User: A phenylalanine sits in a loop of this Bacteroidota nucleotidyltransferase, where a nanobody is modelled to bind. How do substitutions in the nanobody change the fit?

Target: MANNTSDSLLTVCKLLQKYQVLYLLVGGTAVALNGYFRLSINDSGELTDKPDIDVWFNPTYENYFKLIGVIEELDYDVSEYKNEKSPNPHSSFFKLKFDEFSLDLIPQIKAPVKFIDAYKRKDTIEIEGISINVIGYPDLILDKQALGRKKDLDDVQQLKNLKNKN

Starting nanobody: QVQLQESGGGLVQAGGSLRLSCAASGYIFLISATGWYRQAPGKEREFVAAIDSNGKTYYADSVKGRFTISRDNAKNTVYLQMNSLKPEDTAVYYCAALRLFSPTWKYWGQGTQVTVSS

Predicted structure:
């Protein structure tokens, strides 16, 4: 994988689209796409944090094996996953670290929401010809509230402030 | 894509002031921060100031206390108020925007000349 200035979000989402994975961007990724992000810029203008991409996938066997294809095309060794004789998509969490970003692929969120129902309520945006599926705003709020950590509740407050100003 | 258009450059006497403007158009939601770089002849481009989408500001040490960056969200425009200008502030000033989920300043304007005479 090239370590250059490529857009980590579009790199991931292009592959998810190519392999026809049912997914939703969630977590801090969805918060950022809703207009709230935390940046660290030094006095030379350089960013000091790398992005994290959070993806909730539909935990079916079909989707699981499509995800293995995505991970392999991202240049991760997938032999352990291909050799698993009894995979369980509902408990398969992938935390992948790359030079320029981190990618979390998760089979469930904290909110008591089924993937298929959240998928019907998704927001879809297009960036440079690539379709991007994002968890719907109400479901994002529910998930952050269910997570309940200080930073998650701060995210909820900031998102509500942005929404009320519109 | 995102397009950036600078305005407000010109010739000013030392001790004077100028205000630069940077208007953004296109996919505005991709911008996580907007800022300014400058380049004097024969020198490398250097960071001046930035403002992120949350309103937090960042300044190079050489301009702190003299320059102020601000944003008008209704106009999608970022301003650089430059006070107490010195001849060493003479440069081409470039507006730049940081793309969401990217480690680099992806979008650049064409630049506007600022000349400070002694």
């Amino acid at each position: 994988m090239a370590n250059n200035t490529s857009d980590s979000l579009l790199t991931v989402c292009k592959l998810l689209q190519k392999y026809q994975v049912l997914y939703l961007l969630v977590g801090g990724t969805a918060v950022a796409l809703n207009g709230y992000f935390r940046l660290s810029i030094n006095d030379s203008g350089e960013l000091t944090d790398k992005p994290d991409i959070d993806v909730w996938f539909n935990p079916t066997y079909e989707n699981y094996f499509k995800l293995i294809g995505v991970i392999e095309e991202l240049d991760y060794d997938v032999s352990e996953y291909k050799n698993e004789k009894s995979p369980n998509p509902h408990s398969s969490f992938f935390k992948l670290k790359f030079d320029e970003f981190s990618l979390d692929l998760i089979p469930q969120i904290k909110a008591p929401v089924k993937f298929i129902d959240a998928y019907k309520r998704k927001d879809t945006i297009e960036i440079e010809g690539i379709s991007i599926n994002v968890i719907g705003y109400p479901d994002l709020i529910l998930d952050k509230q269910a997570l309940g950590r200080k930073k998650d509740l701060d995210d909820v407050q900031q998102l509500k402030n942005l929404k009320n100003k519109n | 894509q995102v397009q950036l258009q600078e305005s407000g450059g010109g010739l000013v006497q030392a001790g004077g002031s100028l205000r630069l403007s940077c208007a953004a158009s296109g996919y505005i939601f991709l911008i996580s921060a907007t800022g300014w770089y400058r380049q004097a002849p024969g020198k490398e481009r250097e960071f001046v100031a930035a403002i992120d989408s949350n309103g937090k500001t960042y300044y190079a040490d050489s301009v702190k206390g003299r320059f102020t960056i601000s944003r008008d969200n209704a106009k999608n425009t970022v301003y650089l108020q430059m006070n107490s200008l010195k001849p060493e502030d003479t440069a081409v000033y470039y507006c730049a925007a940081l793309r969401l989920f990217s480690p680099t300043w992806k979008y650049w304007g064409q630049g506007t000349q600022v000349t400070v005479s002694s």

Reply: That residue is the target's Phe37. Numbering runs sequentially along each chain, with no antibody scheme. All structures and binding outcomes here are computed predictions, not measurements. Each candidate is compared with the reference, the best design so far.

User: What about valine in place of Leu30, arginine in place of Leu100 and phenylalanine in place of Ser102?

Reply: Leu30 in CDR1 touches target Ile127. In CDR3, Leu100 rests on target Ala32 and Phe37, and Ser102 grazes Thr5 and Leu47. Predicted affinity falls sharply. No reliable pose emerges, so the cause is unclear, and the starting design remains the reference.

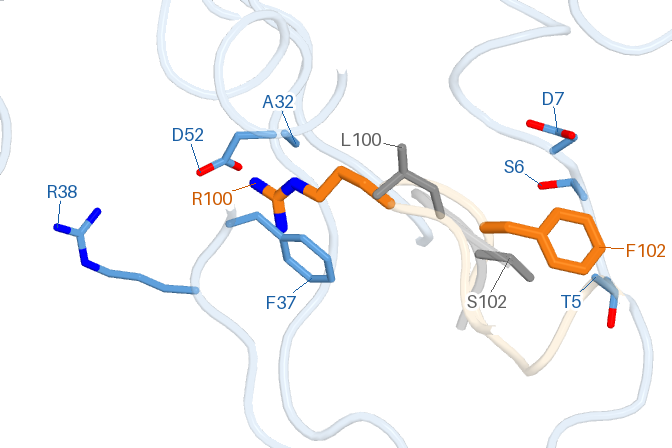
Arginine in place of Leu100 and phenylalanine in place of Ser102, with old side chains gray, new ones orange and target residues, including Ala32 and Phe37, blue. Throughout, dashed lines are the polar contacts of just the one model drawn; the discussion ignores those that don't recur across predictions.

User: And leucine in place of Arg99, with tryptophan in place of Phe101?

Reply: Arg99 forms salt bridges with target Asp7 and Glu128. Phe101 occupies a largely hydrophobic pocket of target Leu9, Thr29, Ala32, Leu33, Pro51 and Ile53, its backbone bonded to Ser8. Predicted affinity rises, making this the reference. Trp101 keeps those contacts and adds a backbone hydrogen bond with target Ser8, while the nanobody's Tyr27 gains one to Leu33. The larger ring may fill the pocket better, offsetting the lost salt bridges.

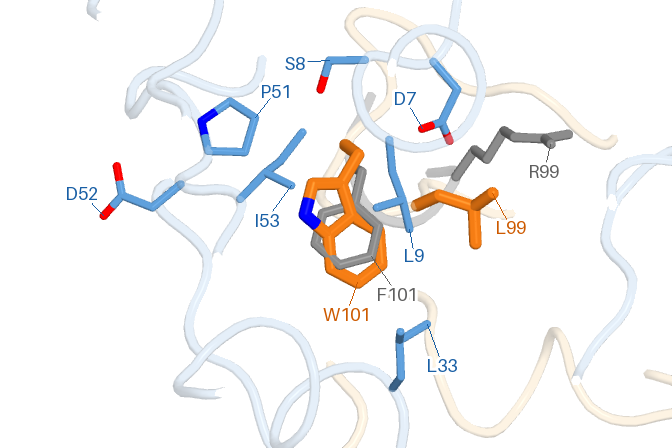
Tryptophan in place of Phe101 and leucine in place of Arg99, near target Asp7, Leu9 and Leu33.

User: Aspartate in place of Ser32, glycine in place of Asp52 and leucine in place of Pro103?

Reply: Ser32 and CDR2's Asp52 brush target Phe37, and Pro103 lies against Thr5 and Ser6. There is a steep fall in predicted affinity, with no dependable pose to explain it. The reference stands.

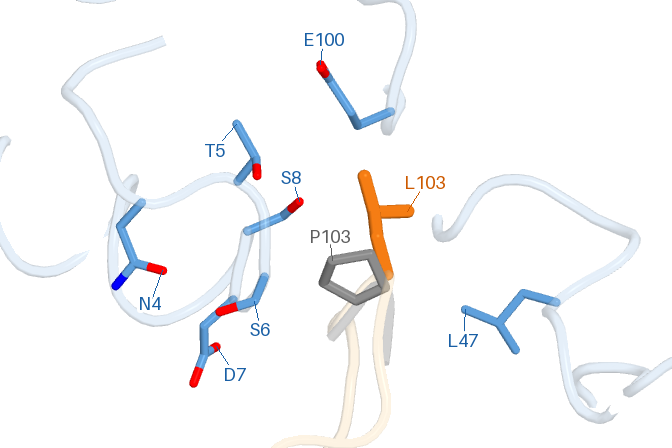
Leucine in place of Pro103, near target Thr5 and Ser6.

User: Glutamine in place of Leu99, isoleucine in place of Thr104 and isoleucine in place of Tyr107?

Reply: Leu99 and Thr104 skim target Asp7 and Thr5, while Tyr107 hydrogen-bonds to Glu128. Predicted affinity falls far below the reference. Gln99 still skims Asp7, but neither isoleucine holds a contact and the nanobody shifts. Losing the tyrosine's hydroxyl may contribute.

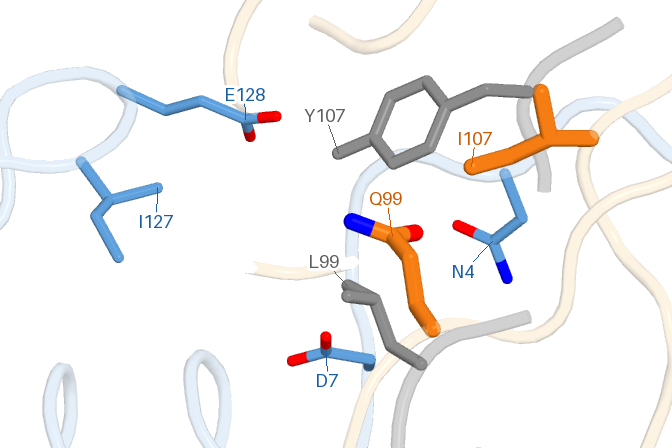
Glutamine in place of Leu99 and isoleucine in place of Tyr107, near target Asp7 and Glu128.

User: How about histidine in place of Tyr27 and proline in place of Ser53?

Reply: Tyr27 bonds to the backbone of target Leu33 and leans on Ile125; Ser53 bonds to Gly35 and touches Phe37. Predicted affinity falls heavily, so neither is kept. Pro53 still meets Phe37 but cannot donate a hydrogen bond, and His27 loses contact, perhaps because it is too short.

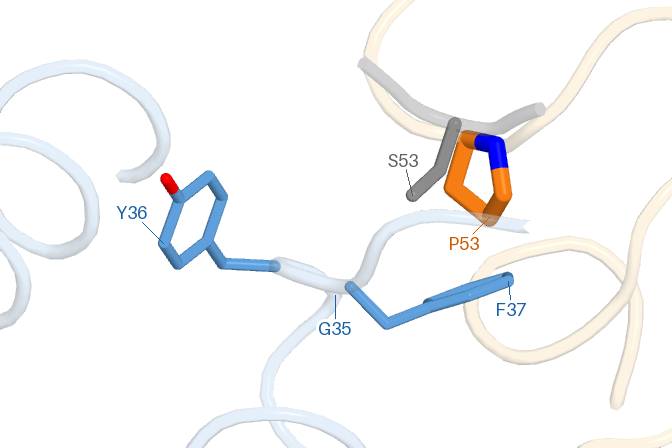
Proline in place of Ser53, beside target Gly35 and Phe37.

User: Isoleucine in place of Tyr27, methionine in place of Ile31, aspartate in place of Ser32 and phenylalanine in place of Leu100?

Reply: Tyr27 and Ile31 engage target Leu33, Ser32 grazes Phe37, and Leu100 now touches Leu39. Predicted affinity falls markedly, leaving the reference in place. Asp32 meets Phe37, but Ile27 and Met31 let go of Leu33. Phe100 enters the target's Leu9 pocket, possibly crowding the nanobody's Trp101, which loses Ile53.

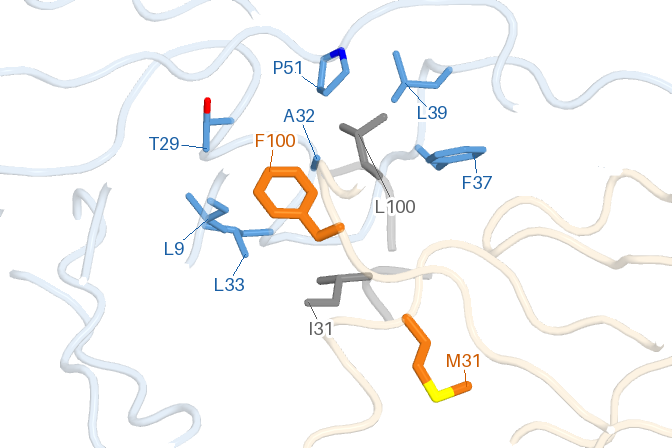
Phenylalanine in place of Leu100 and methionine in place of Ile31, near target Leu9 and Leu33.

User: Isoleucine in place of Tyr27, valine in place of Asn54 and phenylalanine in place of Tyr58?

Reply: These residues hydrogen-bond to the target backbone at Leu33, Phe37 and Leu39, respectively. The fall in predicted affinity is large, and the candidate is dropped. Val54 and Phe58 still touch target Tyr36 and Ile41, but all three bonds vanish, a likely cost of removing polar groups.

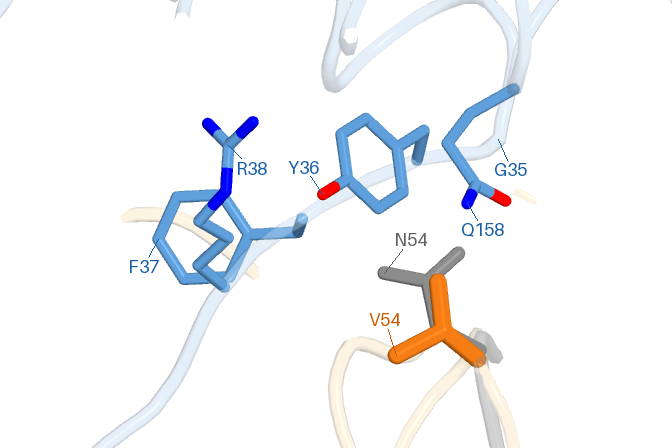
Valine in place of Asn54, beside target Tyr36 and Phe37.

User: Threonine in place of Asp52, isoleucine in place of Leu98 and glutamate in place of Leu100?

Reply: Asp52 lightly touches the target's Phe37 loop, Leu98 meets Ile41, and Leu100 meets Leu39. Here predicted affinity rises, and all three carry forward. Thr52 settles on target Phe37 and Ile98 on Leu47. Glu100 lies against Phe37 and hydrogen-bonds to the backbone of Arg38 and Leu39. Backbone NH groups suit a carboxylate, which plausibly explains part of the gain.

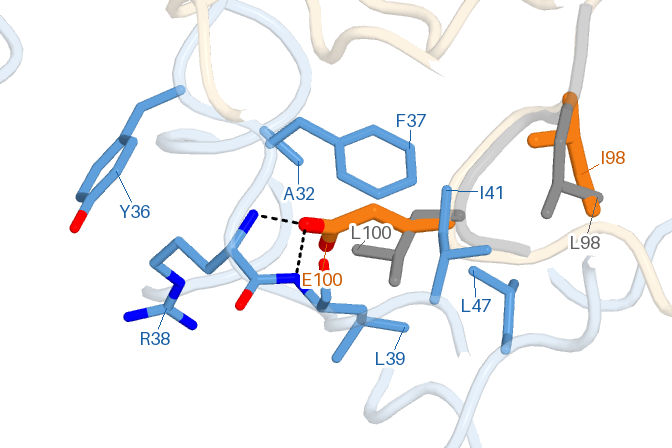
Glutamate in place of Leu100 and isoleucine in place of Leu98, near target Arg38, Leu39 and Leu47.

User: Valine in place of Ile31 and phenylalanine in place of Asn54?

Reply: Ile31 touches target Leu33; Asn54 touches Tyr36 and Leu162 and bonds to Phe37's backbone. Predicted affinity falls, so the reference holds. Both new residues add packing, but Phe54 cannot make that bond, and the nanobody's Glu100 loses its bond to Leu39. Extra packing apparently does not compensate.

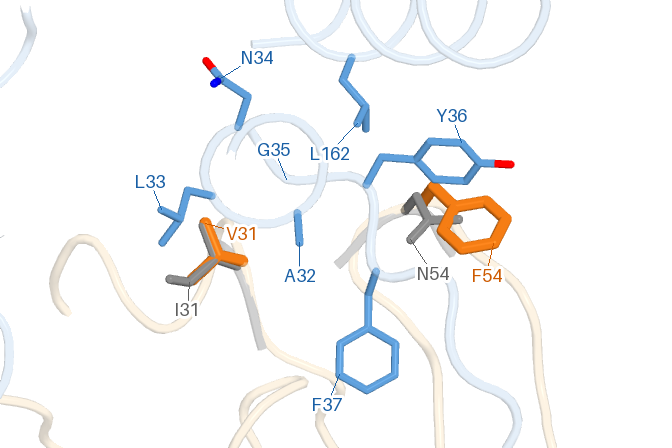
Phenylalanine in place of Asn54 and valine in place of Ile31, near target Leu33, Tyr36 and Phe37.

User: Arginine in place of Ser53, phenylalanine in place of Tyr58, leucine in place of Ser102 and arginine in place of Pro103?

Reply: Ser53 and Ser102 bond to target Gly35 and Asp7. Tyr58 rests on Ser40 and Ile41, and Pro103 on Thr5 and Ser6. This set becomes the reference, as predicted affinity rises. Arg53 reaches target Leu162, Leu102 covers Asp7, and Phe58 keeps its packing, with no hydroxyl bond left to lose. Arg103 gains a backbone bond with Ser6 and a salt bridge to the target's own Glu100. That charge pairing may help, though no substitution is tested alone.

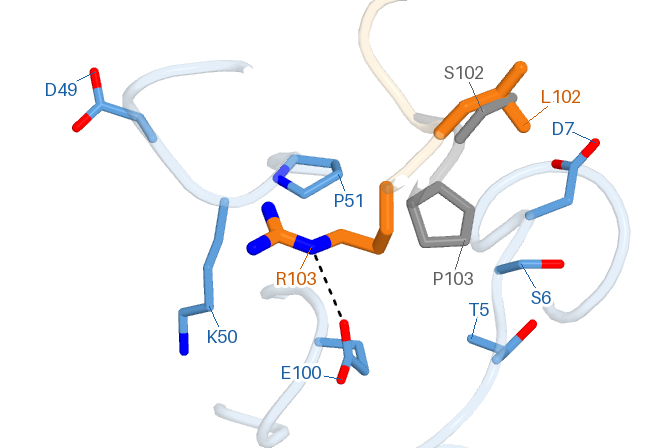
Arginine in place of Pro103 and leucine in place of Ser102, near target Ser6, Asp7 and Glu100.

User: Serine in place of Ala33, lysine in place of Tyr59 and phenylalanine in place of Glu100?

Reply: Ala33 touches target Phe37, Tyr59 grazes Asp43, and the nanobody's Glu100 grips the backbone of Arg38 and Leu39. Predicted affinity falls steeply; none is retained. Ser33 and Lys59 make only faint contact. Phe100 packs against the target's Leu33 helix but gives up both hydrogen bonds, probably a poor trade.

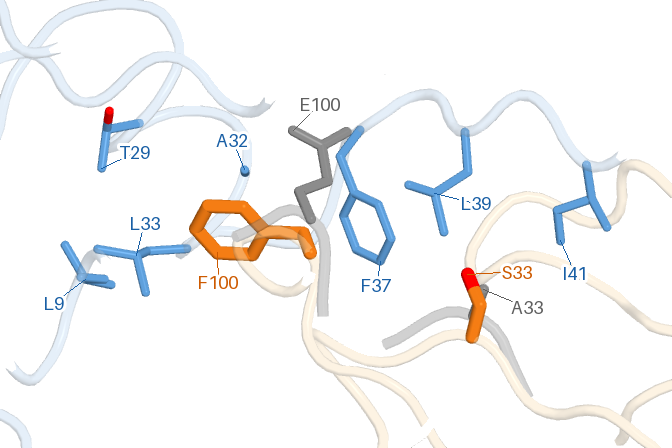
Phenylalanine in place of Glu100 and serine in place of Ala33, near target Leu33, Phe37 and Leu39.

User: Methionine in place of Ile28, valine in place of Ser32, tryptophan in place of Thr52 and threonine in place of Leu102?

Reply: Ile28 and Ser32 brush target Ile127 and Phe37, while Thr52 sits on Phe37 and Leu102 on Asp7. The reference stays, since predicted affinity falls drastically. Tryptophan may be too bulky there, but without a credible pose that is a guess.

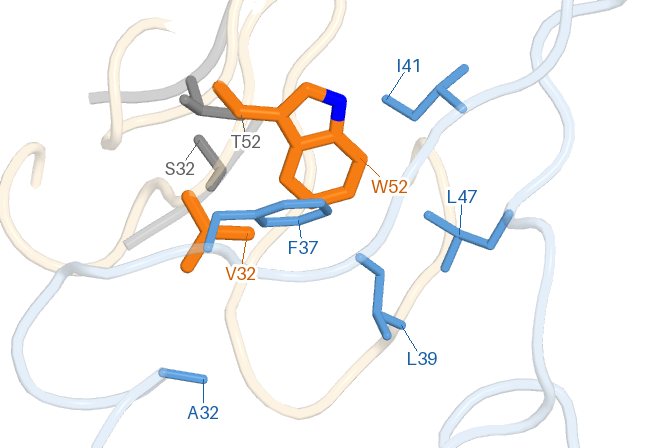
Tryptophan in place of Thr52 and valine in place of Ser32, overlaid on the reference pose near target Phe37 and Leu39.

User: Glutamine in place of Glu100 and phenylalanine in place of Leu102?

Reply: The nanobody's Glu100 bonds to target Arg38 and Leu39, and Leu102 touches Asp7. Predicted affinity falls a long way, and both are discarded. Gln100 retains only Phe37, suggesting that the charge matters for those bonds. Phe102 adds target Leu10, but neighboring Trp101 and Arg103 each lose a backbone bond, so it may share the blame.

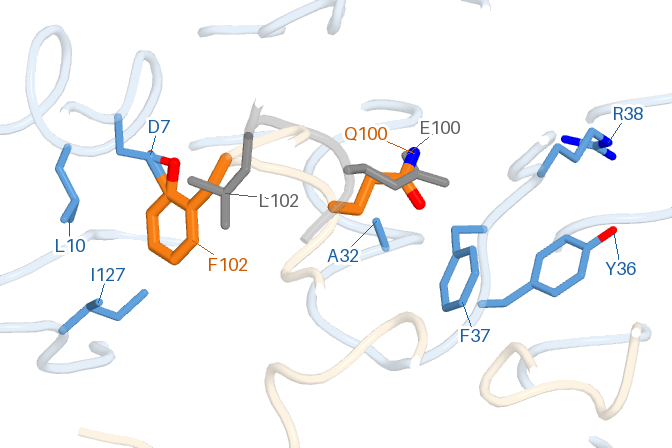
Glutamine in place of Glu100 and phenylalanine in place of Leu102, near target Asp7, Leu10 and Phe37.

User: Glycine in place of Ile28, glycine in place of Ser32 and serine in place of Arg53?

Reply: Ile28 and Ser32 skim target Ile127 and Phe37; Arg53 touches Leu162. Against the reference, which stays, predicted affinity falls sharply. The pose moves, the new residues make little or no contact, and the nanobody's Ile31, Ala33 and Thr52 lose their packing. The glycines may make CDR1 too flexible.

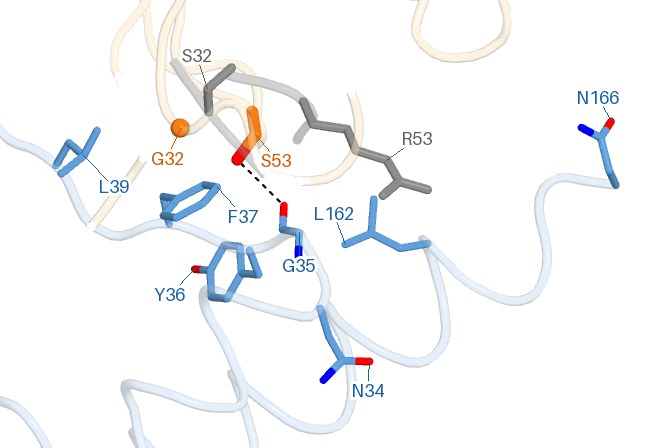
Serine in place of Arg53 and glycine in place of Ser32, near target Phe37 and Leu162.

User: Lysine in place of Tyr27, aspartate in place of Asn54, phenylalanine in place of Tyr59 and glutamate in place of Arg103?

Reply: Tyr27 and Asn54 bond to target Leu33 and Phe37, Tyr59 grazes Asp43, and Arg103 pairs with target Glu100. A large fall in predicted affinity follows, and the reference is unchanged. The nanobody shifts, losing those bonds and the salt bridge. Glu103 finds target Asp7 and Ser8, but its charge probably suits this acidic patch poorly.

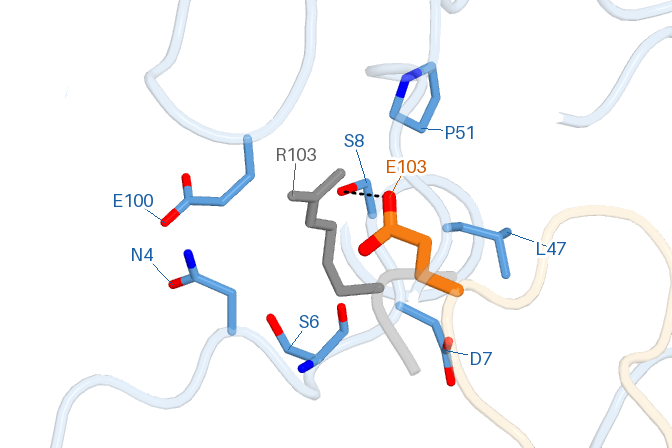
Glutamate in place of Arg103, near target Asp7, Ser8 and Glu100.

User: Which design is best overall?

Reply: The one carrying Thr52, Arg53, Phe58, Ile98, Leu99, Glu100, Trp101, Leu102 and Arg103. Its predicted affinity is far above the start's, and its interface is modelled with confidence.

Final nanobody: QVQLQESGGGLVQAGGSLRLSCAASGYIFLISATGWYRQAPGKEREFVAAITRNGKTFYADSVKGRFTISRDNAKNTVYLQMNSLKPEDTAVYYCAAILEWLRTWKYWGQGTQVTVSS

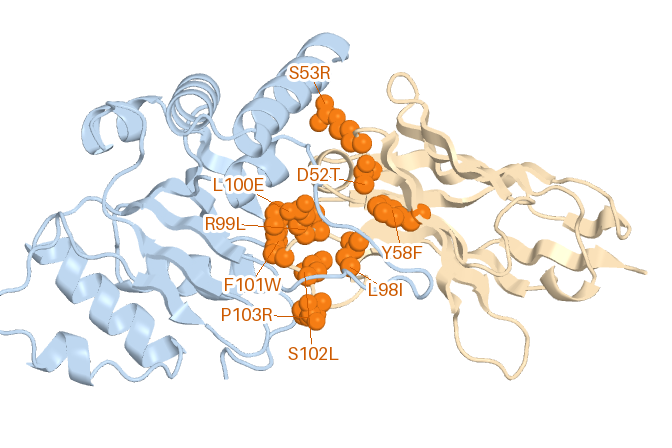
The final complex, target pale blue and nanobody pale orange, with side chains that differ from the start as orange spheres.

User: So what does this target want?

Reply: The predictions favor a large aromatic at nanobody position 101 for the target's Leu9 and Leu33 pocket, a carboxylate at 100 for the Arg38 and Leu39 backbone, and a positive charge at 103 facing target Glu100. They also favor keeping the nanobody's Tyr27 and Asn54 as hydrogen-bond partners for the target backbone, with small residues at 33 and 52 against Phe37.

Substitutions come in groups, so individual effects remain inferences. Still, the predictions argue against phenylalanine or arginine at 100, phenylalanine at 102, replacing Ser32, and trading the hydrogen bonds at 27, 54 or 100 for hydrophobic contact.